# Mutating a minibinder against an Enterococcus acetyltransferase

The target was [ribosomal protein bS18]-alanine N-acetyltransferase from Enterococcus.

Target sequence: MIKDKNNFTTDILSEILFQIADVSYPNGSPWSKVQWETDLELPHSFYFIDEQADKVVGFLACHLVVDEIEIMQVAVHPAQQKQGIAQQLLEQLASFAREKAAASIFLEVRESNQAAKKAYQKSGFEAIGVRKKYYHAPVEDAIIMLKKVR

Starting binder: RLDRAALRELLEQLPDAERAYRRYARATRDHAGDDDAEGWSPLKRRAMRQMARVIRKIAELLEEALR

Structure prediction before any mutation:
Amino acid sequence: MIKDKNNFTTDILSEILFQIADVSYPNGSPWSKVQWETDLELPHSFYFIDEQADKVVGFLACHLVVDEIEIMQVAVHPAQQKQGIAQQLLEQLASFAREKAAASIFLEVRESNQAAKKAYQKSGFEAIGVRKKYYHAPVEDAIIMLKKVR
Amino acid sequence: RLDRAALRELLEQLPDAERAYRRYARATRDHAGDDDAEGWSPLKRRAMRQMARVIRKIAELLEEALR
């Protein structure tokens, strides 16, 4: 079942999101718990939280500003991967984008992350640009990918 | 003609983006170490881009209204 951030208190949800991200990425969560809390409190942040059997198994975090949606993070707990959860979250975002009359959805991804690039391409995203030295530890370019909604 | 509903929504979004920037700037200052060590600098840069995007759209609506 997909829930939004308002179904949780910020303190509880930030811990849940941190734990899922921390076990899903090779170097742990990209954001600290405080950074998760800060993002959850933004009026323009939106979260799609997949809860199954009273356990959060994955999420997508984004920002909607004017008519553009920027994906901030997508993570699925390792025990639940390869079950189409990330694709379901992206489909929920596409429906939200249409409801909000957004023009486009975009994201940044590390140039080296071929698996993520392929997954986004299958969901209708295409590479449109590069931001040099965008990431740190290690330094790496970001590929900007975009999906038109209208 | 002025789209009042669109302008009102954008005027609400701008203070929110500014507040986010101020919060990230305070967090950066409080960590007093390497600029990007805690990841706050990319968040500040994003908030700046978002503020600029809202301001640009407001300017477009005002220009249309002044025609």
């Amino acid at each position: 079942m997909i829930k939004d951030k308002n179904n949780f208190t910020t303190d509880i949800l930030s811990e849940i999101l941190f734990q899922i991200a921390d076990v899903s990425y090779p170097n742990g969560s990209p954001w600290s718990k405080v950074q998760w809390e800060t993002d959850l409190e933004l009026p323009h942040s939106f979260y799609f939280i997949d809860e199954q059997a009273d356990k959060v198994v994955g999420f997508l975090a984004c920002h909607l500003v004017v008519d553009e949606i920027e994906i901030m993070q997508v993570a699925v707990h390792p025990a639940q991967q390869k079950q189409g959860i990330a694709q379901q979250l992206l489909e929920q975002l596409a429906s939200f984008a249409r409801e909000k009359a957004a023009a486009s959805i975009f994201l940044e991804v590390r140039e080296s992350n071929q698996a993520a690039k392929k997954a986004y391409q299958k969901s209708g995203f295409e590479a449109i640009g590069v931001r040099k030295k965008y990431y740190h530890a290690p330094v790496e370019d970001a590929i900007i990918m975009l999906k038109k909604v209208r | 003609r002025l789209d009042r509903a669109a302008l009102r929504e954008l005027l609400e979004q701008l203070p929110d983006a500014e507040r986010a920037y101020r919060r990230y700037a305070r967090a950066t200052r409080d960590h007093a170490g390497d600029d990007d060590a805690e990841g706050w600098s990319p968040l500040k840069r994003r908030a700046m881009r978002q503020m600029a995007r809202v301001i640009r759209k407001i300017a477009e609506l005002l220009e249309e209204a002044l025609r």

All structures and binding outcomes here came from computational prediction rather than measurement.

## Glutamine 13 to leucine, aspartate 36 to glutamate

In the starting binder, the initial baseline, Gln13 hydrogen-bonded to the backbone of target Val66, and Asp36 lay against target His136. Mutating both was predicted to impair binding, and no reliable pose emerged. Leucine's side chain cannot hydrogen-bond, which may have contributed.

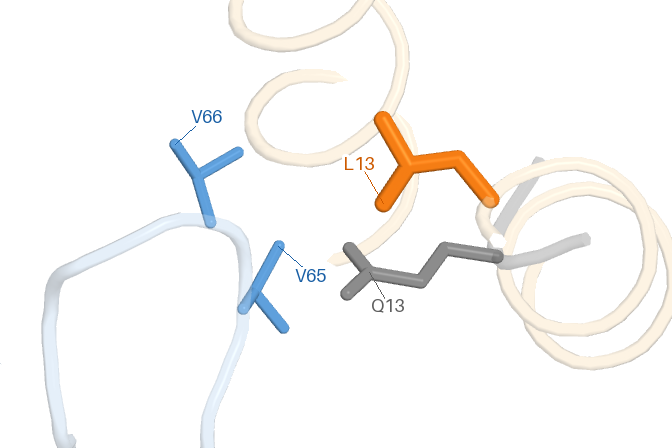
Glutamine 13 to leucine, overlaid on the baseline pose, with the old side chain gray, the new orange, and target Val65 and Val66 blue. Only one of the repeated predictions is pictured each time, with dashes for its possible hydrogen bonds; the description keeps to bonds found in a majority of the models.

## Glycine 39 to valine, leucine 43 to lysine

Binder Gly39 grazed target Gln35, while Leu43 packed against target Trp31 and Gln35. The modelled interface deteriorated sharply, leaving the binder's placement uncertain. A charge in leucine's greasy contact may have been costly.

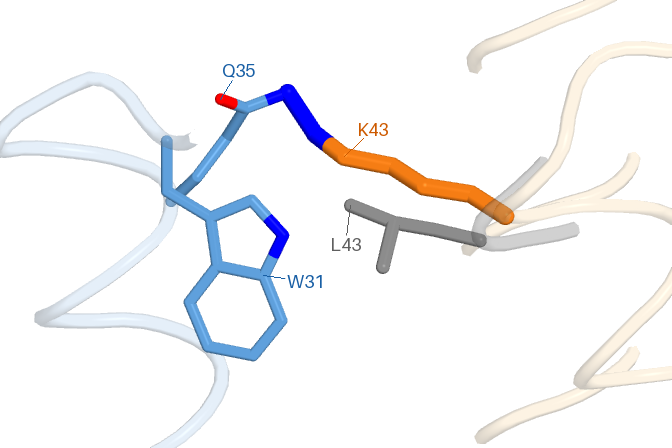
Leucine 43 to lysine, near target Trp31 and Gln35.

## Aspartate 16 to phenylalanine, arginine 53 to tyrosine

Binder Asp16 touched target Pro43; Arg53 contacted target Val66 and formed a salt bridge with Glu68. The pair was predicted to be strongly deleterious. No dependable pose remained, perhaps because tyrosine cannot replace that salt bridge.

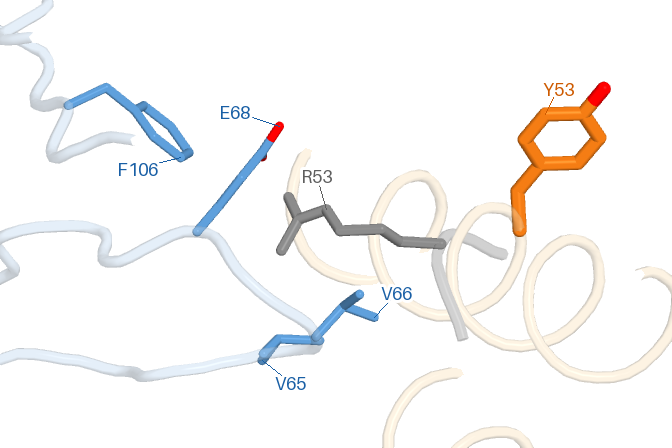
Arginine 53 to tyrosine, overlaid on the baseline pose near target Val66 and Glu68.

## Aspartate 36 to serine, arginine 49 to tyrosine

Binder Asp36 rested on target His136, and Arg49 paired with target Glu70 and Glu108, close to the like-charged Arg131. These mutations were expected to reduce affinity greatly. Docking became uncertain, possibly because losing two attractions outweighed relieving one repulsion.

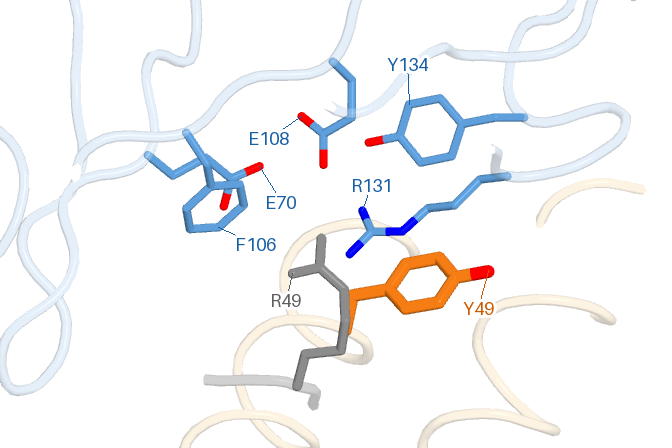
Arginine 49 to tyrosine, near target Glu70, Glu108 and Arg131.

## Tyrosine 24 to leucine, aspartate 36 to alanine

Binder Tyr24 packed against target Thr38, and Asp36 against target His136. Predicted binding was severely impaired, with no trustworthy pose. Both replacements were smaller, so either might have lost useful packing.

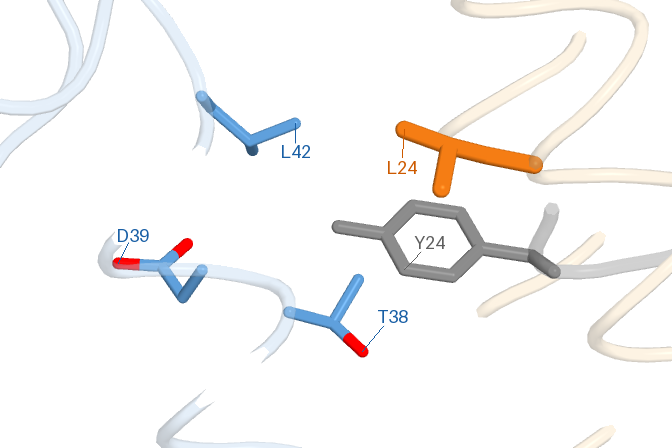
Tyrosine 24 to leucine, overlaid on the baseline pose near target Thr38 and Leu42.

## Tryptophan 40 to tyrosine

Binder Trp40 lay across target Val34 and Gln35. This mutation alone was predicted to be deleterious. The mutant had no settled pose; tyrosine's single ring probably covered less of the target helix.

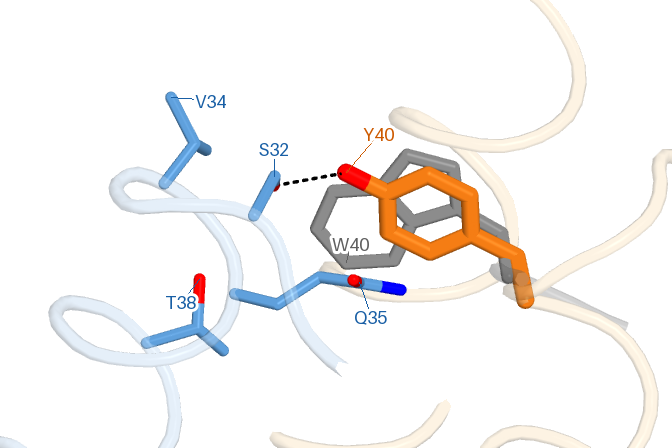
Tryptophan 40 to tyrosine, near target Val34 and Gln35.

## Aspartate 16 to methionine, arginine 49 to methionine

Binder Asp16 contacted target Pro43, and Arg49 bridged target Glu70 and Glu108. The modelled interface deteriorated and could not be placed reliably. Like tyrosine, methionine removed position 49's charge beside an acidic patch, a plausible but unisolated cause.

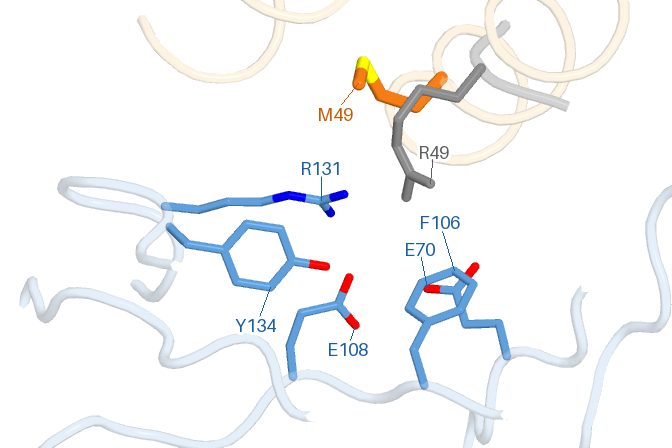
Arginine 49 to methionine, near target Glu70, Glu108 and Arg131.

## Lysine 57 to arginine

Binder Lys57 leaned on target Val66. The mutation was predicted to be neutral, so the baseline stayed. Arginine kept the contact, presumably because both residues have long aliphatic stems. Elsewhere, binder Asp36 left target His136.

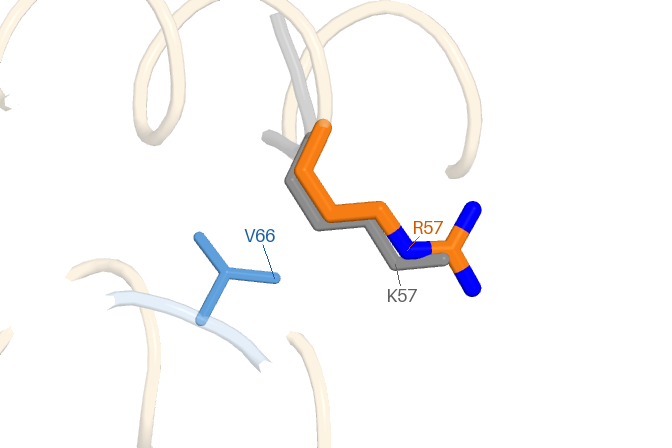
Lysine 57 to arginine, beside target Val66.

## Arginine 53 to aspartate

Binder Arg53 packed on target Val66 and paired with Glu68. Reversing its charge was expected to reduce affinity drastically. No convincing pose survived: aspartate probably offered too little packing and repelled the target glutamate.

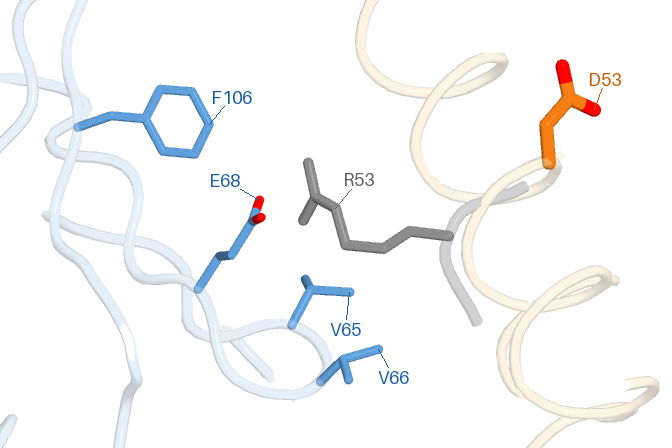
Arginine 53 to aspartate, overlaid on the baseline pose near target Val66 and Glu68.

## Glutamate 38 to serine, tryptophan 40 to asparagine

The backbone of binder Glu38 hydrogen-bonded to target Gln35, while Trp40 covered target Val34 and Gln35. The mutant was predicted to impair binding, and its pose was unresolved. Serine retains the backbone groups, making tryptophan's loss the likelier cause.

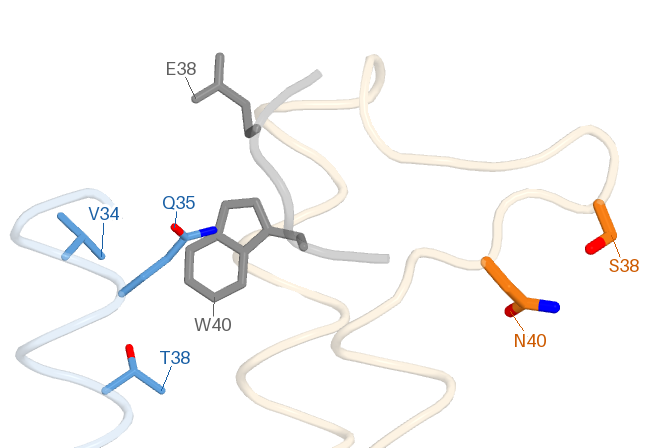
Tryptophan 40 to asparagine and glutamate 38 to serine, overlaid on the baseline pose near target Val34 and Gln35.

## Tyrosine 24 to phenylalanine, glycine 39 to threonine

Binder Tyr24 sat against target Thr38, and Gly39 only brushed target Gln35. The modelled interface improved greatly, and this mutant became the baseline.

Phe24 packed on both target Thr38 and Leu42, while Thr39 hydrogen-bonded to target Gln35 through backbone and side chain. Binder Asp36 lost its contact with target His136, and binder Glu38 and Gln50 lost hydrogen bonds to target Gln35 and His44, respectively. A less polar ring may have suited the target leucine, and threonine supplied a hydroxyl that glycine lacked, but their contributions were not separated.

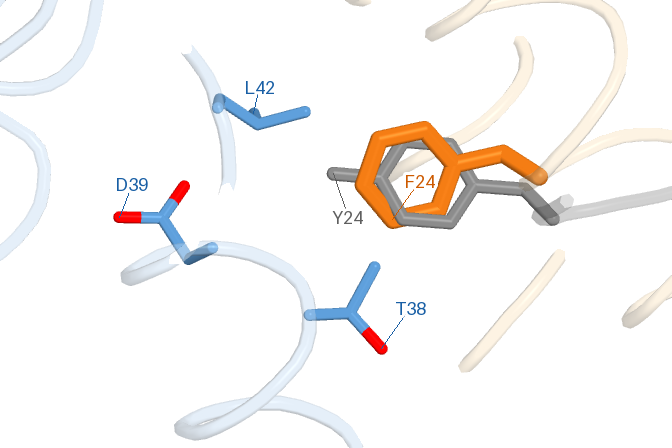
Tyrosine 24 to phenylalanine, near target Thr38 and Leu42.

## Arginine 46 to glutamate, arginine 53 to glutamine

Binder Arg46 paired with target Glu70, packed on Met72 and hydrogen-bonded to Tyr134; Arg53 engaged target Val66 and Glu68. The combination was predicted to be highly deleterious. Its pose was indeterminate, plausibly because two positive charges vanished and a negative one faced an acidic surface.

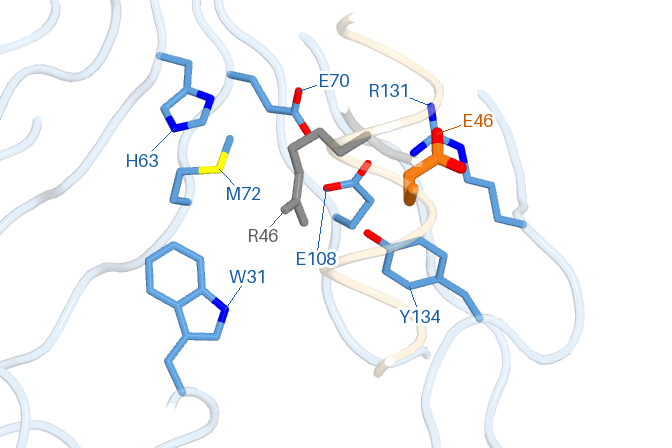
Arginine 46 to glutamate, overlaid on the baseline pose near target Glu70, Met72 and Tyr134.

## Alanine 20 to tyrosine, phenylalanine 24 to leucine

Binder Ala20 skimmed target Leu42 and His44, and Phe24 packed on target Thr38 and Leu42. Expected affinity fell steeply, without a credible pose. Tyrosine may have crowded the interface, or leucine may have underfilled the ring's space.

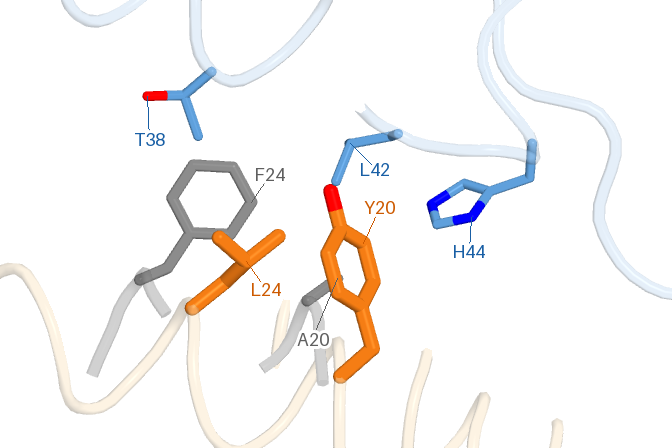
Phenylalanine 24 to leucine and alanine 20 to tyrosine, overlaid on the baseline pose near target Thr38, Leu42 and His44.

## Phenylalanine 24 to serine, arginine 53 to lysine

Binder Phe24 covered target Thr38 and Leu42, while Arg53 met target Val66 and Glu68. The modelled interface deteriorated badly, and docking was uncertain. Lysine preserved the charge, so the missing ring or arginine's particular shape may have mattered.

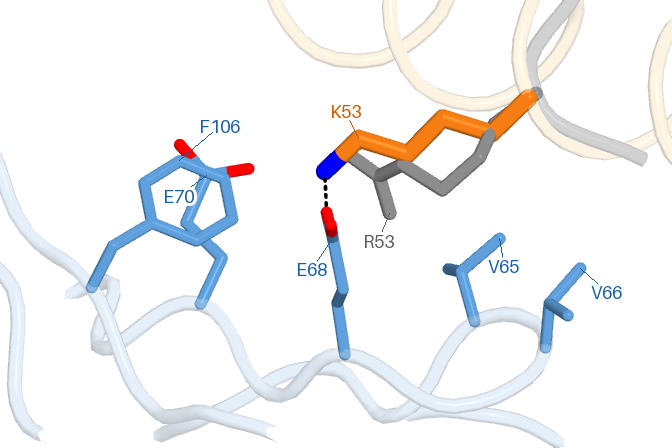
Arginine 53 to lysine, near target Val66 and Glu68.

## Tryptophan 40 to tyrosine, on the Phe24/Thr39 baseline

Binder Trp40 still packed against target Val34 and Gln35. Here the mutation was predicted to impair binding severely. Again no reliable pose appeared, suggesting that the larger indole ring mattered in both backgrounds.

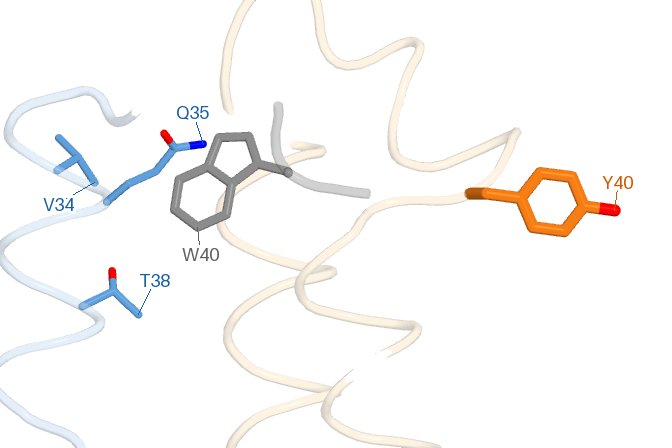
Tryptophan 40 to tyrosine, overlaid on the baseline pose near target Val34, Gln35 and Thr38.

## Glutamine 13 to glutamate, phenylalanine 24 to alanine

Binder Gln13 hydrogen-bonded to target Val66's backbone, and Phe24 contacted target Thr38 and Leu42. The mutant was expected to reduce affinity substantially and lacked a dependable pose. Glutamate loses the amide's hydrogen-bond donor and alanine loses the ring; either could have been responsible.

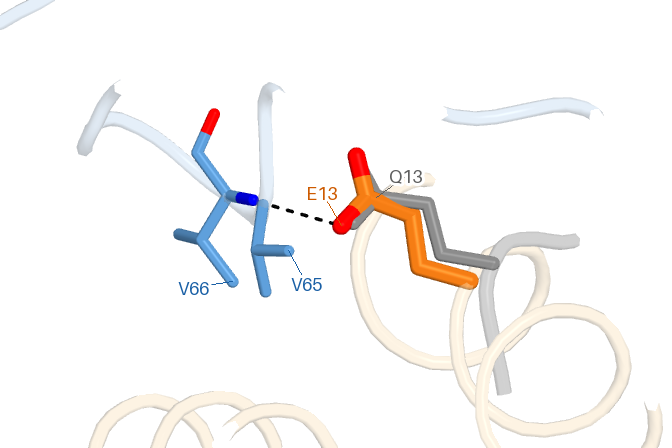
Glutamine 13 to glutamate, near target Val65 and Val66.

## Proline 42 to glutamine

Binder Pro42, in the second helix, had no consistent target contact. The mutation was predicted to be beneficial and joined the baseline.

Gln42 only grazed target Tyr134 and His136. However, binder Asp36 gained hydrogen bonds to target Ser32 and, through backbone, Gln35, which it also packed against. Binder Thr39 lost its hydrogen bonds to target Gln35. The benefit was probably indirect: removing proline may have let the helix and preceding loop settle differently.

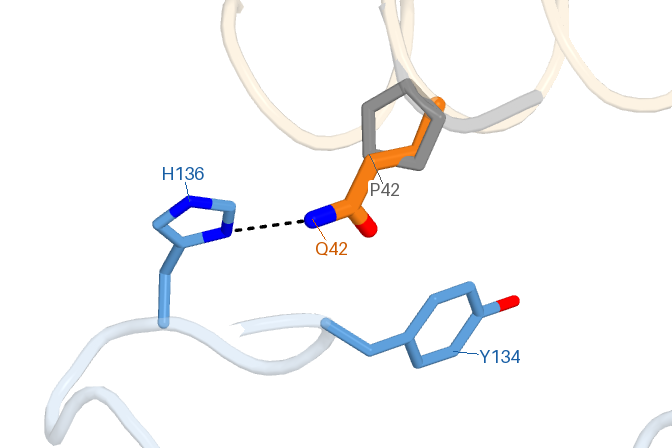
Proline 42 to glutamine, near target Tyr134 and His136.

## Glutamine 13 to leucine, aspartate 36 to glutamate, on the Gln42 baseline

Binder Gln13 bonded to target Val66's backbone, and Asp36 now hydrogen-bonded to target Ser32 and Gln35. The modelled interface deteriorated dramatically. Leu13 scarcely reached target Val66, and Glu36 merely packed on target Ser32. Losing hydrogen bonds at both sites was the likely cause.

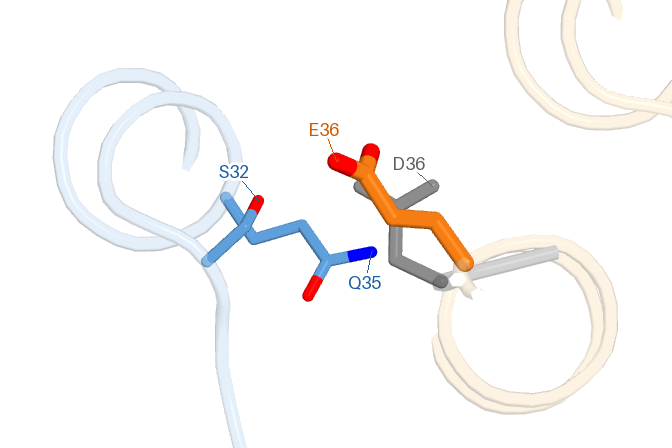
Aspartate 36 to glutamate, near target Ser32 and Gln35.

## Arginine 23 to tyrosine, threonine 39 to valine

Binder Arg23 packed on target Thr38 and paired with Glu41; Thr39 rested on target Gln35. Together the mutations were predicted to be neutral and were not kept.

Tyr23 lost the salt bridge but packed on and hydrogen-bonded to target Thr38, while Val39 retained threonine's packing. Binder Gln42 and Gln50 gained hydrogen bonds to target Tyr134's backbone and His44, respectively, and binder Arg53 paired with target Glu70. Binder Asp36 lost its hydrogen bonds and its packing on target Gln35. Gains and losses may have cancelled. Valine's tolerance here also pointed toward Lys43 as the earlier liability.

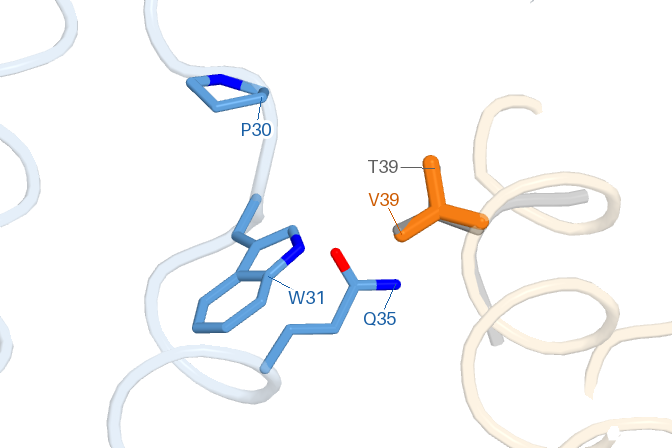
Threonine 39 to valine, near target Pro30, Trp31 and Gln35.

## The resulting design

The best design carried tyrosine 24 to phenylalanine, glycine 39 to threonine and proline 42 to glutamine. Its confidently modelled interface was greatly improved over the start.

Final binder: RLDRAALRELLEQLPDAERAYRRFARATRDHAGDDDAETWSQLKRRAMRQMARVIRKIAELLEEALR

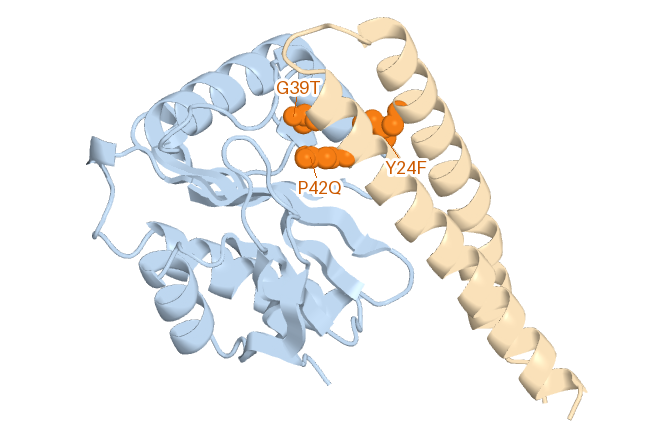
The final complex, with the target pale blue, the binder pale orange and mutated side chains as orange spheres.

## What the target wants

Along the target helix bearing Val34, Gln35 and Thr38, the predictions favored bulky, nonpolar binder residues: tryptophan at 40, phenylalanine at 24 and leucine at 43. Nearby, they favored aspartate at 36, a small branched residue at 39 and glutamine over proline at 42.

Facing target Glu68, Glu70 and Glu108, they favored keeping binder arginines 46, 49 and 53, although Arg49 ended without salt bridges. Binder Gln13 supplied a hydrogen bond to target Val66's backbone, and position 57 accepted lysine or arginine.

The predictions argued most directly against shrinking Trp40 or making position 53 acidic. Paired mutations also cautioned against losing the ring at 24, charging position 43, replacing Gln13 or removing the positive charge at 46 or 49.